Engineer: The target is an AraC family transcriptional regulator from Hymenobacter sp.
Target sequence: MPTASAPPADHTPPAEPEQLRQWQEVALPHLSDIQFGPAELARLLALSERTLYRRLGELAGLTPAAWLRELRLDYARRLLEDGRFSTVSEVAHACGFATAKHFGTLYTERFGRKPSDYRT
Starting binder, the first template: DRSEEDRELILIAMNGVFLFIEKFIKDLKENGKVTERFRELLKSMKIQYKILARLVKKDPNVSPEIKRAFIFLGKVIKVLKKIVKEDEQ

Structure prediction before any mutation:
């Protein structure tokens, strides 16, 4: 039975929405690495992959892989909306997607807008 | 808040470049030569640095600390590119 053992504000674990935010902050700098996945995230959080899977299911209703994909797509949306990018391929690579084509498909499915539509 | 969003994007990109440099150094130590993984890491690092440069250039409120880190990362990338070029000769 896992108990939250993270030190509190004086020694109490953070609330569930705050824990997801903290995990997101840990993951964000790694998203550009296509090799960064559930095993690497578990390692950064000092969790087994099994525990990570269970905890993200409880906290977000997602598998770790799906959760990381959501973070990558959201980061991509933030870069596209900011407008400080040269090509869609650069955004895809910066967010850890192997190809601009696959990125475009996933992005459009998720947000209903093509990455190329953010260009001036 | 636009300023906070800009700062977050800058930090994500900057920390991403630092992490690629760390992986680059680890790969070089483990293999003792320029590998295909090494070239791929350099490519990714340059792309992320381009995005960082665009974010920093457009933000009038970039702190001196972030500017110094940005300049430092550019210098490191120049050294790493030279290592790859010399290996190709």
């Amino acid at each position: 039975m896992p108990t939250a053992s993270a030190p509190p504000a004086d020694h109490t674990p953070p609330a569930e929405p705050e824990q997801l935010r903290q995990w997101q902050e840990v993951a964000l700098p790694h998203l550009s690495d296509i090799q960064f996945g559930p095993a690497e995230l578990a390692r950064l959080l000092a969790l087994s992959e099994r525990t990570l899977y269970r905890r993200l299911g409880e906290l977000a209703g997602l598998t770790p892989a799906a959760w990381l994909r959501e973070l990558r797509l959201d980061y991509a949306r933030r870069l596209l909306e900011d407008g400080r990018f040269s090509t869609v391929s650069e955004v895809a690579h910066a967010c850890g997607f192997a190809t601009a084509k696959h990125f475009g498909t996933l992005y459009t499915e998720r947000f209903g807008r093509k990455p190329s539509d953010y260009r001036t | 808040d636009r300023s906070e969003e800009d700062r977050e994007l800058i930090l994500i990109a900057m920390n991403g470049v630092f992490l690629f440099i760390e992986k680059f150094i680890k790969d070089l130590k483990e293999n003792g030569k320029v590998t295909e993984r090494f070239r791929e890491l350099l490519k990714s690092m340059k792309i992320q640095y381009k995005i960082l440069a665009r974010l920093v250039k457009k933000d009038p409120n970039v702190s001196p600390e972030i500017k110094r880190a940005f300049i430092f990362l550019g210098k490191v990338i120049k050294v790493l590119k030279k290592i790859v070029k010399e290996d190709e000769q």
Every structure and every effect discussed here is computed; no binding measurement stands behind any of it.

Engineer: The first step makes two swaps in the binder's helix 1, L9F and F20L. What happens?

Analyst: A large predicted loss, so the template stays as it is. In the template, the binder's Leu9 lies against the target's Tyr75, Arg78 and Asp82, while its Phe20 covers the target's Ser32 and Asp33. With both swaps the model finds no reliable placement, so there are no new contacts to read. Phe9 may be too bulky for its spot, but the pair can't be separated.

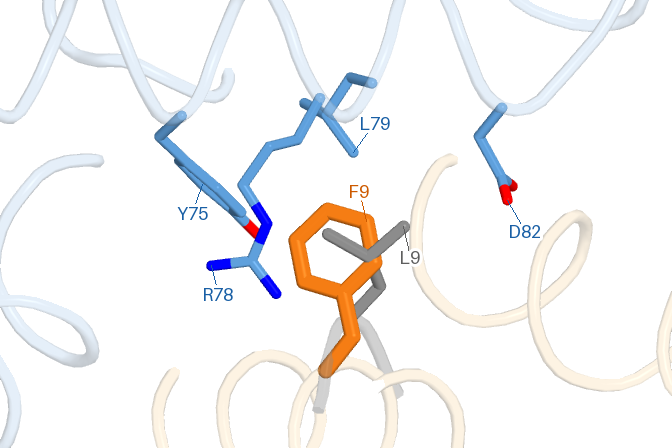
Close-up of L9F, with the old side chain in gray, the new one in orange and the target's Tyr75, Arg78, Leu79 and Asp82 in blue. The close-ups each come from a single predicted structure, whose polar contacts are dashed; a bond that most other predictions lack is treated as absent in the text.

Engineer: Next come four swaps in helix 2: R37K, S44A, R54A and K58D. How does the template respond?

Analyst: The step is expected to reduce affinity, and it is not kept. The binder's Arg54 spans the target's Arg84, Phe85 and Ser86 and forms a salt bridge with Glu90. Ala54 keeps only Phe85, plus a hydrogen bond from its own backbone to Arg84. Asp58 still rests on Arg84, as Lys58 does, and positions 37 and 44 have only slight contacts before and after. Losing Arg54's charge is a likely cause, though four swaps share the result.

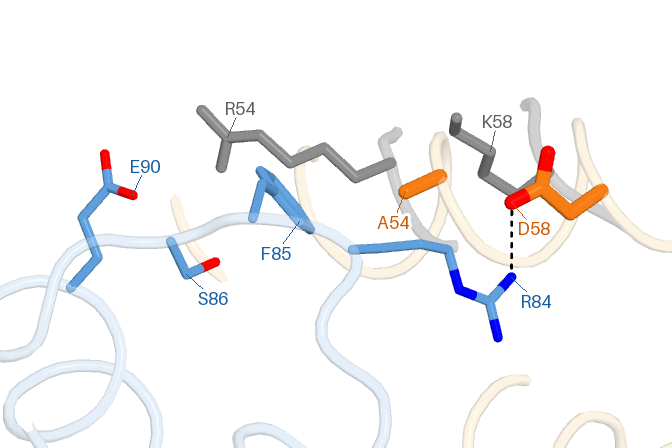
Close-up of R54A and K58D beside the target's Arg84, Phe85, Ser86 and Glu90.

Engineer: Back in helix 1, the swaps are M14I and G16M. Do they matter?

Analyst: Yes, they bring a predicted gain, and both carry forward into the template. Position 14 has no lasting contact with the target in either form. Gly16 only grazes the target's Pro29, whereas Met16 covers Pro29, Ser32 and Tyr75. Some contacts with the target's Arg84 disappear, including a salt bridge from the binder's Asp6. The larger apolar side chain at 16 plausibly helps, but no variant tests it without M14I.

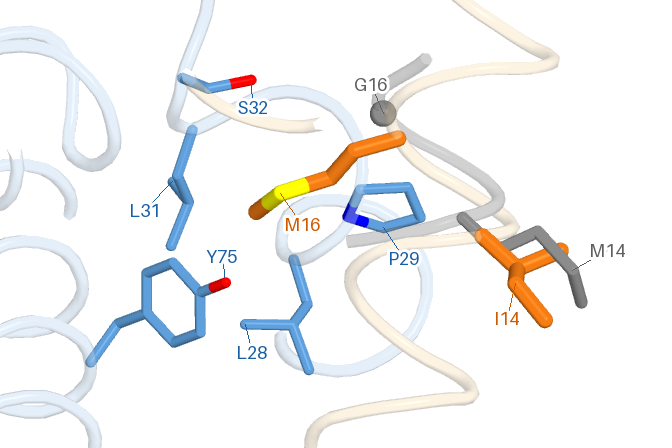
Close-up of G16M and M14I near the target's Leu28, Pro29, Leu31, Ser32 and Tyr75.

Engineer: Now four polar positions change together: E5S and E8R in helix 1, R37K and R54I in helix 2. What is the effect?

Analyst: Affinity is expected to fall sharply, and the template is unchanged. It has Glu5 and Glu8 in salt bridges with the target's Arg78, Arg37 in another with Asp33, and Arg54 hydrogen-bonded to the backbone of Phe85. The variant has no dependable pose, so what replaces these contacts is unknown. One likely problem is Arg8, which would bring positive charge towards Arg78, but the swaps are not tested apart.

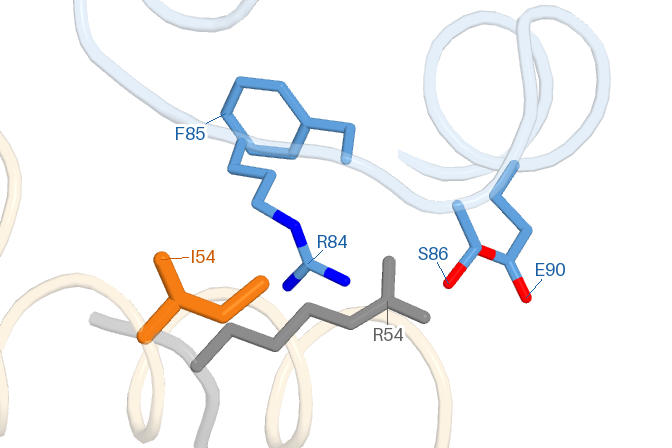
Close-up of R54I with the target's Arg84, Phe85, Ser86 and Glu90.

Engineer: A single swap in helix 2 follows, E40N. Does it change anything?

Analyst: Hardly: predicted affinity is about level, and Glu40 stays in the template. Glu40 hydrogen-bonds to the target's Gln35, while Asn40 has no lasting contact. Elsewhere, the binder's Arg54 and Lys58 settle against the target's Arg84, which may offset the missing bond.

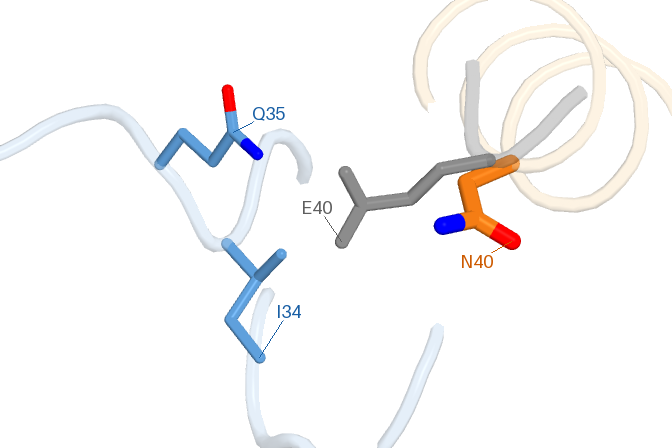
Close-up of E40N beside the target's Ile34 and Gln35.

Engineer: What about D6T, alone in helix 1?

Analyst: This swap is expected to enhance affinity, and Thr6 joins the template. Asp6 sits near the target's Asp82, negative beside negative. Thr6 hydrogen-bonds to that same Asp82. Removing the repulsion is the probable reason, and here no other swap shares the credit. Farther off, the binder's Gln48 shifts, giving up a hydrogen bond to Tyr75 and resting on Ser32 and Ala94 instead.

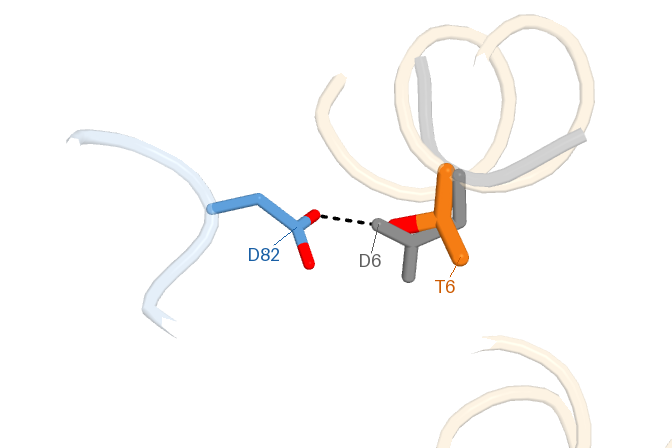
Close-up of D6T next to the target's Asp82.

Engineer: The next step is also a single swap, I47E in helix 2. How does it fare?

Analyst: Badly: the predicted loss is large, and Ile47 remains. Ile47 nestles against the target's His93 and Ala94. Glu47 keeps His93 but loses Ala94 and comes close to Glu90, which carries the same charge. That repulsion likely hurts. Gln48 regains its hydrogen bond to Tyr75 but drops one to the backbone of Ala94.

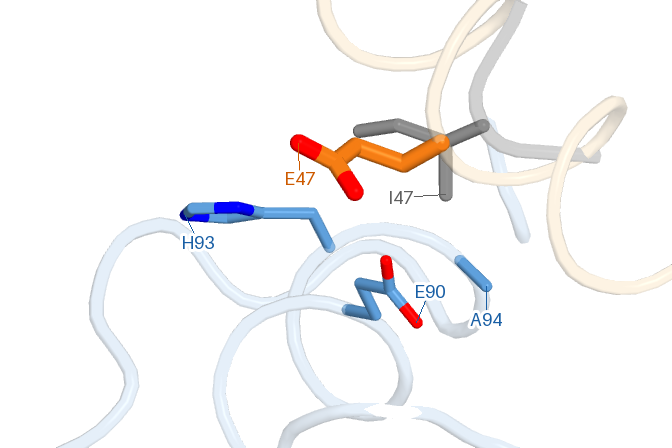
Close-up of I47E with the target's Glu90, His93 and Ala94.

Engineer: K23E reverses a charge in helix 1. What does the model say?

Analyst: A predicted loss, so Lys23 stays. It hydrogen-bonds to the target's His30 and forms a salt bridge with Asp33; Glu23 holds on to neither. The simplest inference is that a negative side chain is unwelcome near Asp33. Small gains nearby, such as Asn15 against Pro29, don't make up for it.

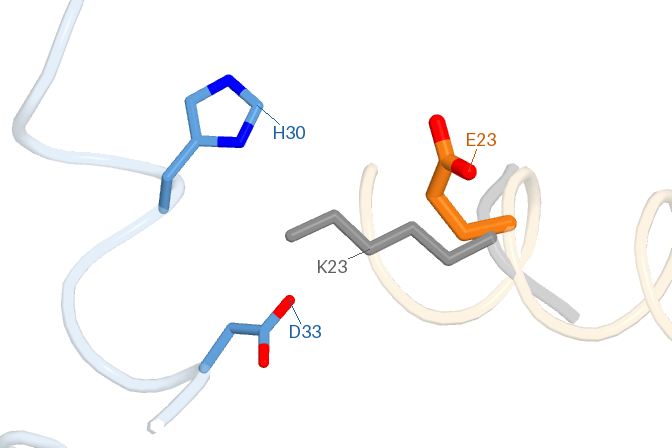
Close-up of K23E near the target's His30 and Asp33.

Engineer: Two side chains now shrink, through L19T in helix 1 and I47A in helix 2. What follows?

Analyst: Predicted affinity holds steady, and neither swap is adopted. Thr19 still touches the target's Pro29 and His30, just as Leu19 does. Ala47 keeps His93 and Ala94 and adds Glu90. Neither site seems to need the extra bulk, at least when the two change together.

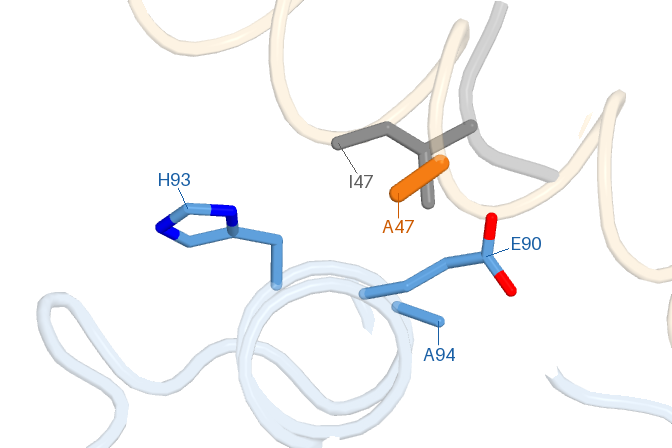
Close-up of I47A beside the target's Glu90, His93 and Ala94.

Engineer: Four apolar positions are next: I12V and L19M in helix 1, I51R and L55M in helix 2. What is the outcome?

Analyst: A steep predicted loss; all four originals stay. In the template, Ile12 lies on the target's Leu28 and Tyr75, Leu19 on Pro29 and His30, Ile51 on Leu79 and Glu90, and Leu55 on Arg84. The variant has no trustworthy pose. Arg51 is the most drastic change, putting a charge where an apolar side chain meets Leu79, but that is only a suspicion with four swaps at once.

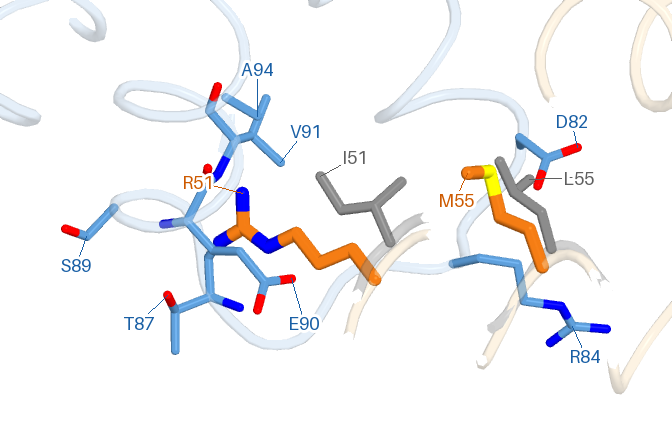
Close-up of I51R and L55M, with the variant laid onto the earlier design's pose, near the target's Asp82, Arg84, Glu90 and Ala94.

Engineer: L19T and I47A return, now joined by N15L and F20N in helix 1. Does the company change the result?

Analyst: It does: this step is expected to enhance affinity, and all four swaps enter the template. Leu15 rests firmly on the target's Pro29, which Asn15 only skims. Asn20 trades Phe20's contact with Ser32 and Asp33 for a hydrogen bond to Ser32. Thr19 and Ala47 make the same contacts as when they are tried as a pair. Since that pair leaves the prediction level, the gain probably depends on N15L, F20N or both, and nothing separates those two.

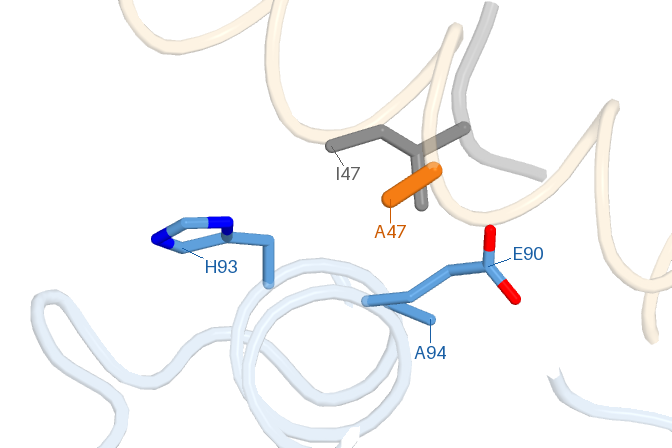
Close-up of I47A, as part of the four-swap step, with the target's Glu90, His93 and Ala94.

Engineer: On this new template, the swaps are R2K, L9R and N20F in helix 1, plus E40R in helix 2. How does it do?

Analyst: Affinity is expected to drop heavily, and the template holds. Its Leu9 touches the target's Tyr75, Arg78, Leu79 and Asp82; Asn20 bonds to Ser32; Glu40 leans on Ile34 and bonds to Gln35. Arg2 has no lasting contact to lose. The variant's pose is unreliable. Arg9 would put positive charge near Arg78, a reasonable suspect, though the blame can't be divided.

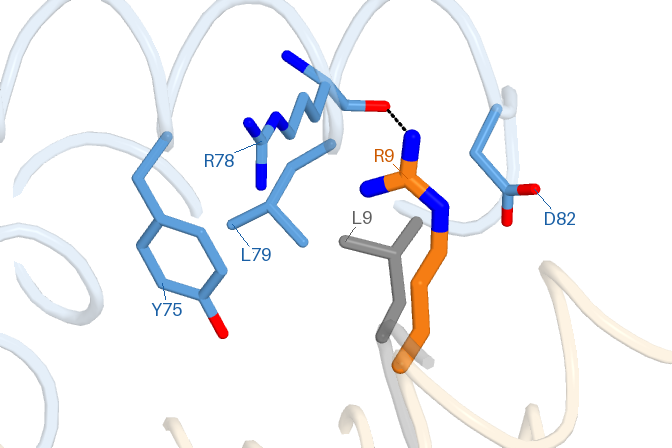
Close-up of L9R with the target's Tyr75, Arg78, Leu79 and Asp82.

Engineer: K50R is a single swap in helix 2. Any difference?

Analyst: None to speak of in predicted affinity, so Lys50 stays. Lysine and arginine both make only light contact with the target's Glu90. They carry the same charge, which fits the level result.

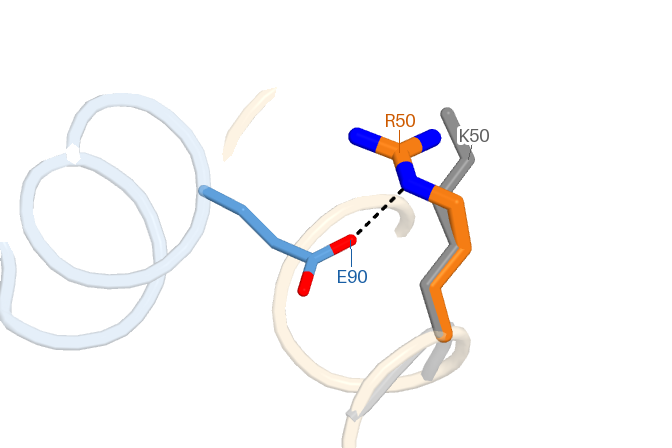
Close-up of K50R beside the target's Glu90.

Engineer: Four swaps span both helices: T6H, K23H, R37N and R54Y. What do they do?

Analyst: They bring a predicted loss and are left out. His6 keeps the hydrogen bond to the target's Asp82. His23, however, just brushes Asp33 and loses His30; Asn37 keeps Gln35 but not the salt bridge to Asp33; Tyr54 keeps Arg84 and Phe85 but not the salt bridge to Glu90. Lys50 picks up a salt bridge with Glu90. Weakened positive charge on the binder is the likely theme, without singling out one position.

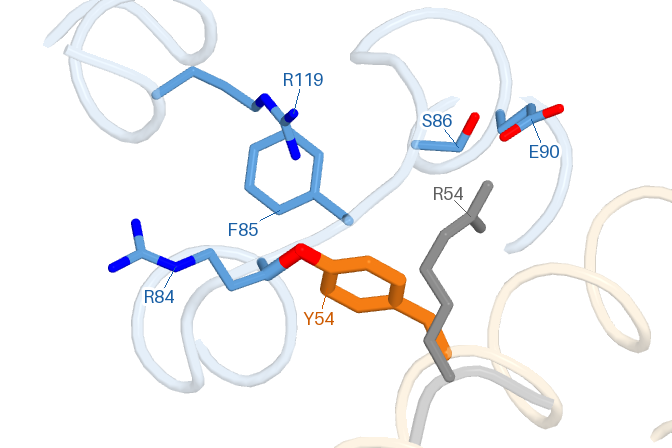
Close-up of R54Y near the target's Arg84, Phe85, Ser86, Glu90 and Arg119.

Engineer: E40N comes back, paired with Q48L, both in helix 2. Is the result different?

Analyst: No, predicted affinity again stays about where it is, and the template keeps Glu40 and Gln48. Asn40 still rests on the target's Ile34 but loses the bond to Gln35. Leu48 gives up hydrogen bonds to Tyr75 and to the backbone of Ala94, and lies against Ser32 and Ala94. Meanwhile, the binder's Lys58 gains a salt bridge with Asp82, which may balance the account.

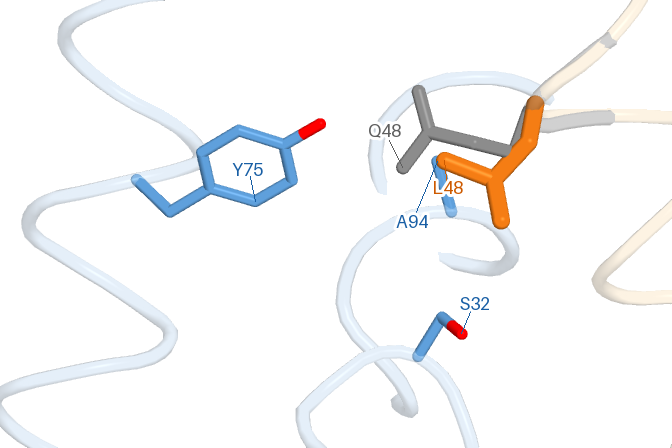
Close-up of Q48L with the target's Ser32, Tyr75 and Ala94.

Engineer: Next are I12G in helix 1 and E40V, A47Q and K50V in helix 2. What is predicted?

Analyst: A severe loss, and none of the four is kept. Gly12 has no lasting contact where Ile12 covers the target's Leu28 and Tyr75. Gln47 keeps His93 but loses Glu90 and Ala94. Val40 merely skims Ile34 and Gln35, and Val50 touches Glu90 as lightly as Lys50 does. Glycine has no side chain to fill Ile12's place, which probably contributes, but the step doesn't isolate it.

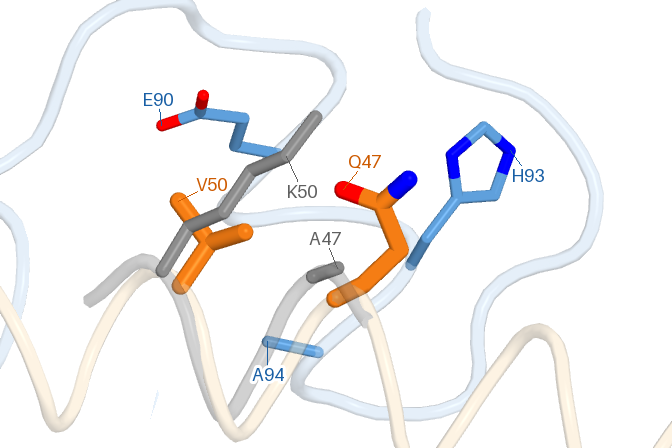
Close-up of A47Q and K50V beside the target's Glu90, His93 and Ala94.

Engineer: Two positions in helix 2 get larger side chains, A47L and L55W. Does the added size pay?

Analyst: Not by the prediction: affinity is expected to go down, and the template stands. Leu47 touches only the target's His93, losing Glu90 and Ala94. Trp55 actually gains, reaching Leu79 and Asp82 as well as Arg84, with a hydrogen bond to Asp82. Contacts elsewhere are both won and lost, so the contacts alone don't explain the drop.

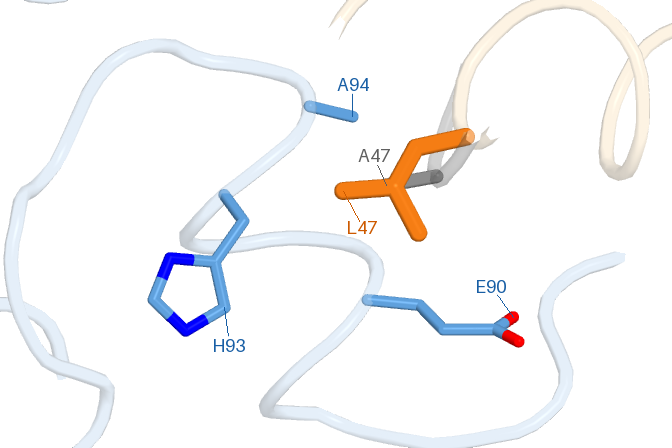
Close-up of A47L with the target's Glu90, His93 and Ala94.

Engineer: Which design comes out on top, then?

Analyst: The template that takes in N15L, L19T, F20N and I47A, on top of M14I, G16M and D6T. It carries a large predicted gain over the starting binder, and its modelled interface is confident.
Best design: DRSEETRELILIAILMVFTNIEKFIKDLKENGKVTERFRELLKSMKAQYKILARLVKKDPNVSPEIKRAFIFLGKVIKVLKKIVKEDEQ

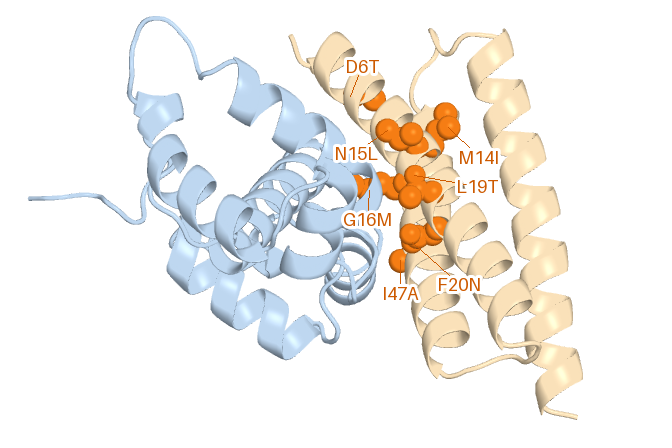
The whole final complex, with the target in pale blue, the binder in pale orange and the side chains that differ from the start as orange spheres.

Engineer: What does this target want from a binder?

Analyst: On helix 1, the predictions favor apolar side chains facing the target's Leu28, Pro29, Tyr75 and Leu79: Leu9, Ile12, Leu15 and Met16. Position 19 seems content with leucine or threonine. Glu5 and Glu8 suit Arg78, and Lys23 suits Asp33. At 6, a neutral side chain that can hydrogen-bond to Asp82 is favored over aspartate. Asn20 bonds to Ser32, though its own share of the gain is unknown.

On helix 2, Arg37 pairs with Asp33, and Arg54 with Glu90; every step that replaces Arg54 is a predicted loss, always in company with other swaps. Ile51 and Leu55 also look worth keeping, on similarly shared evidence. Position 47 favors a modest apolar side chain: alanine and isoleucine both serve. Positions 40 and 50 are more forgiving, since E40N and K50R each leave the prediction level.

The clearest things to avoid are negative charges near the target's own acids, because D6T, I47E and K23E are each tested alone: aspartate at 6 near Asp82, glutamate at 47 near Glu90, and glutamate at 23 near Asp33. Less certain, because they come in groups, are the warnings against arginine at 8, 9 or 51, glycine at 12, and larger side chains at 47 and 55.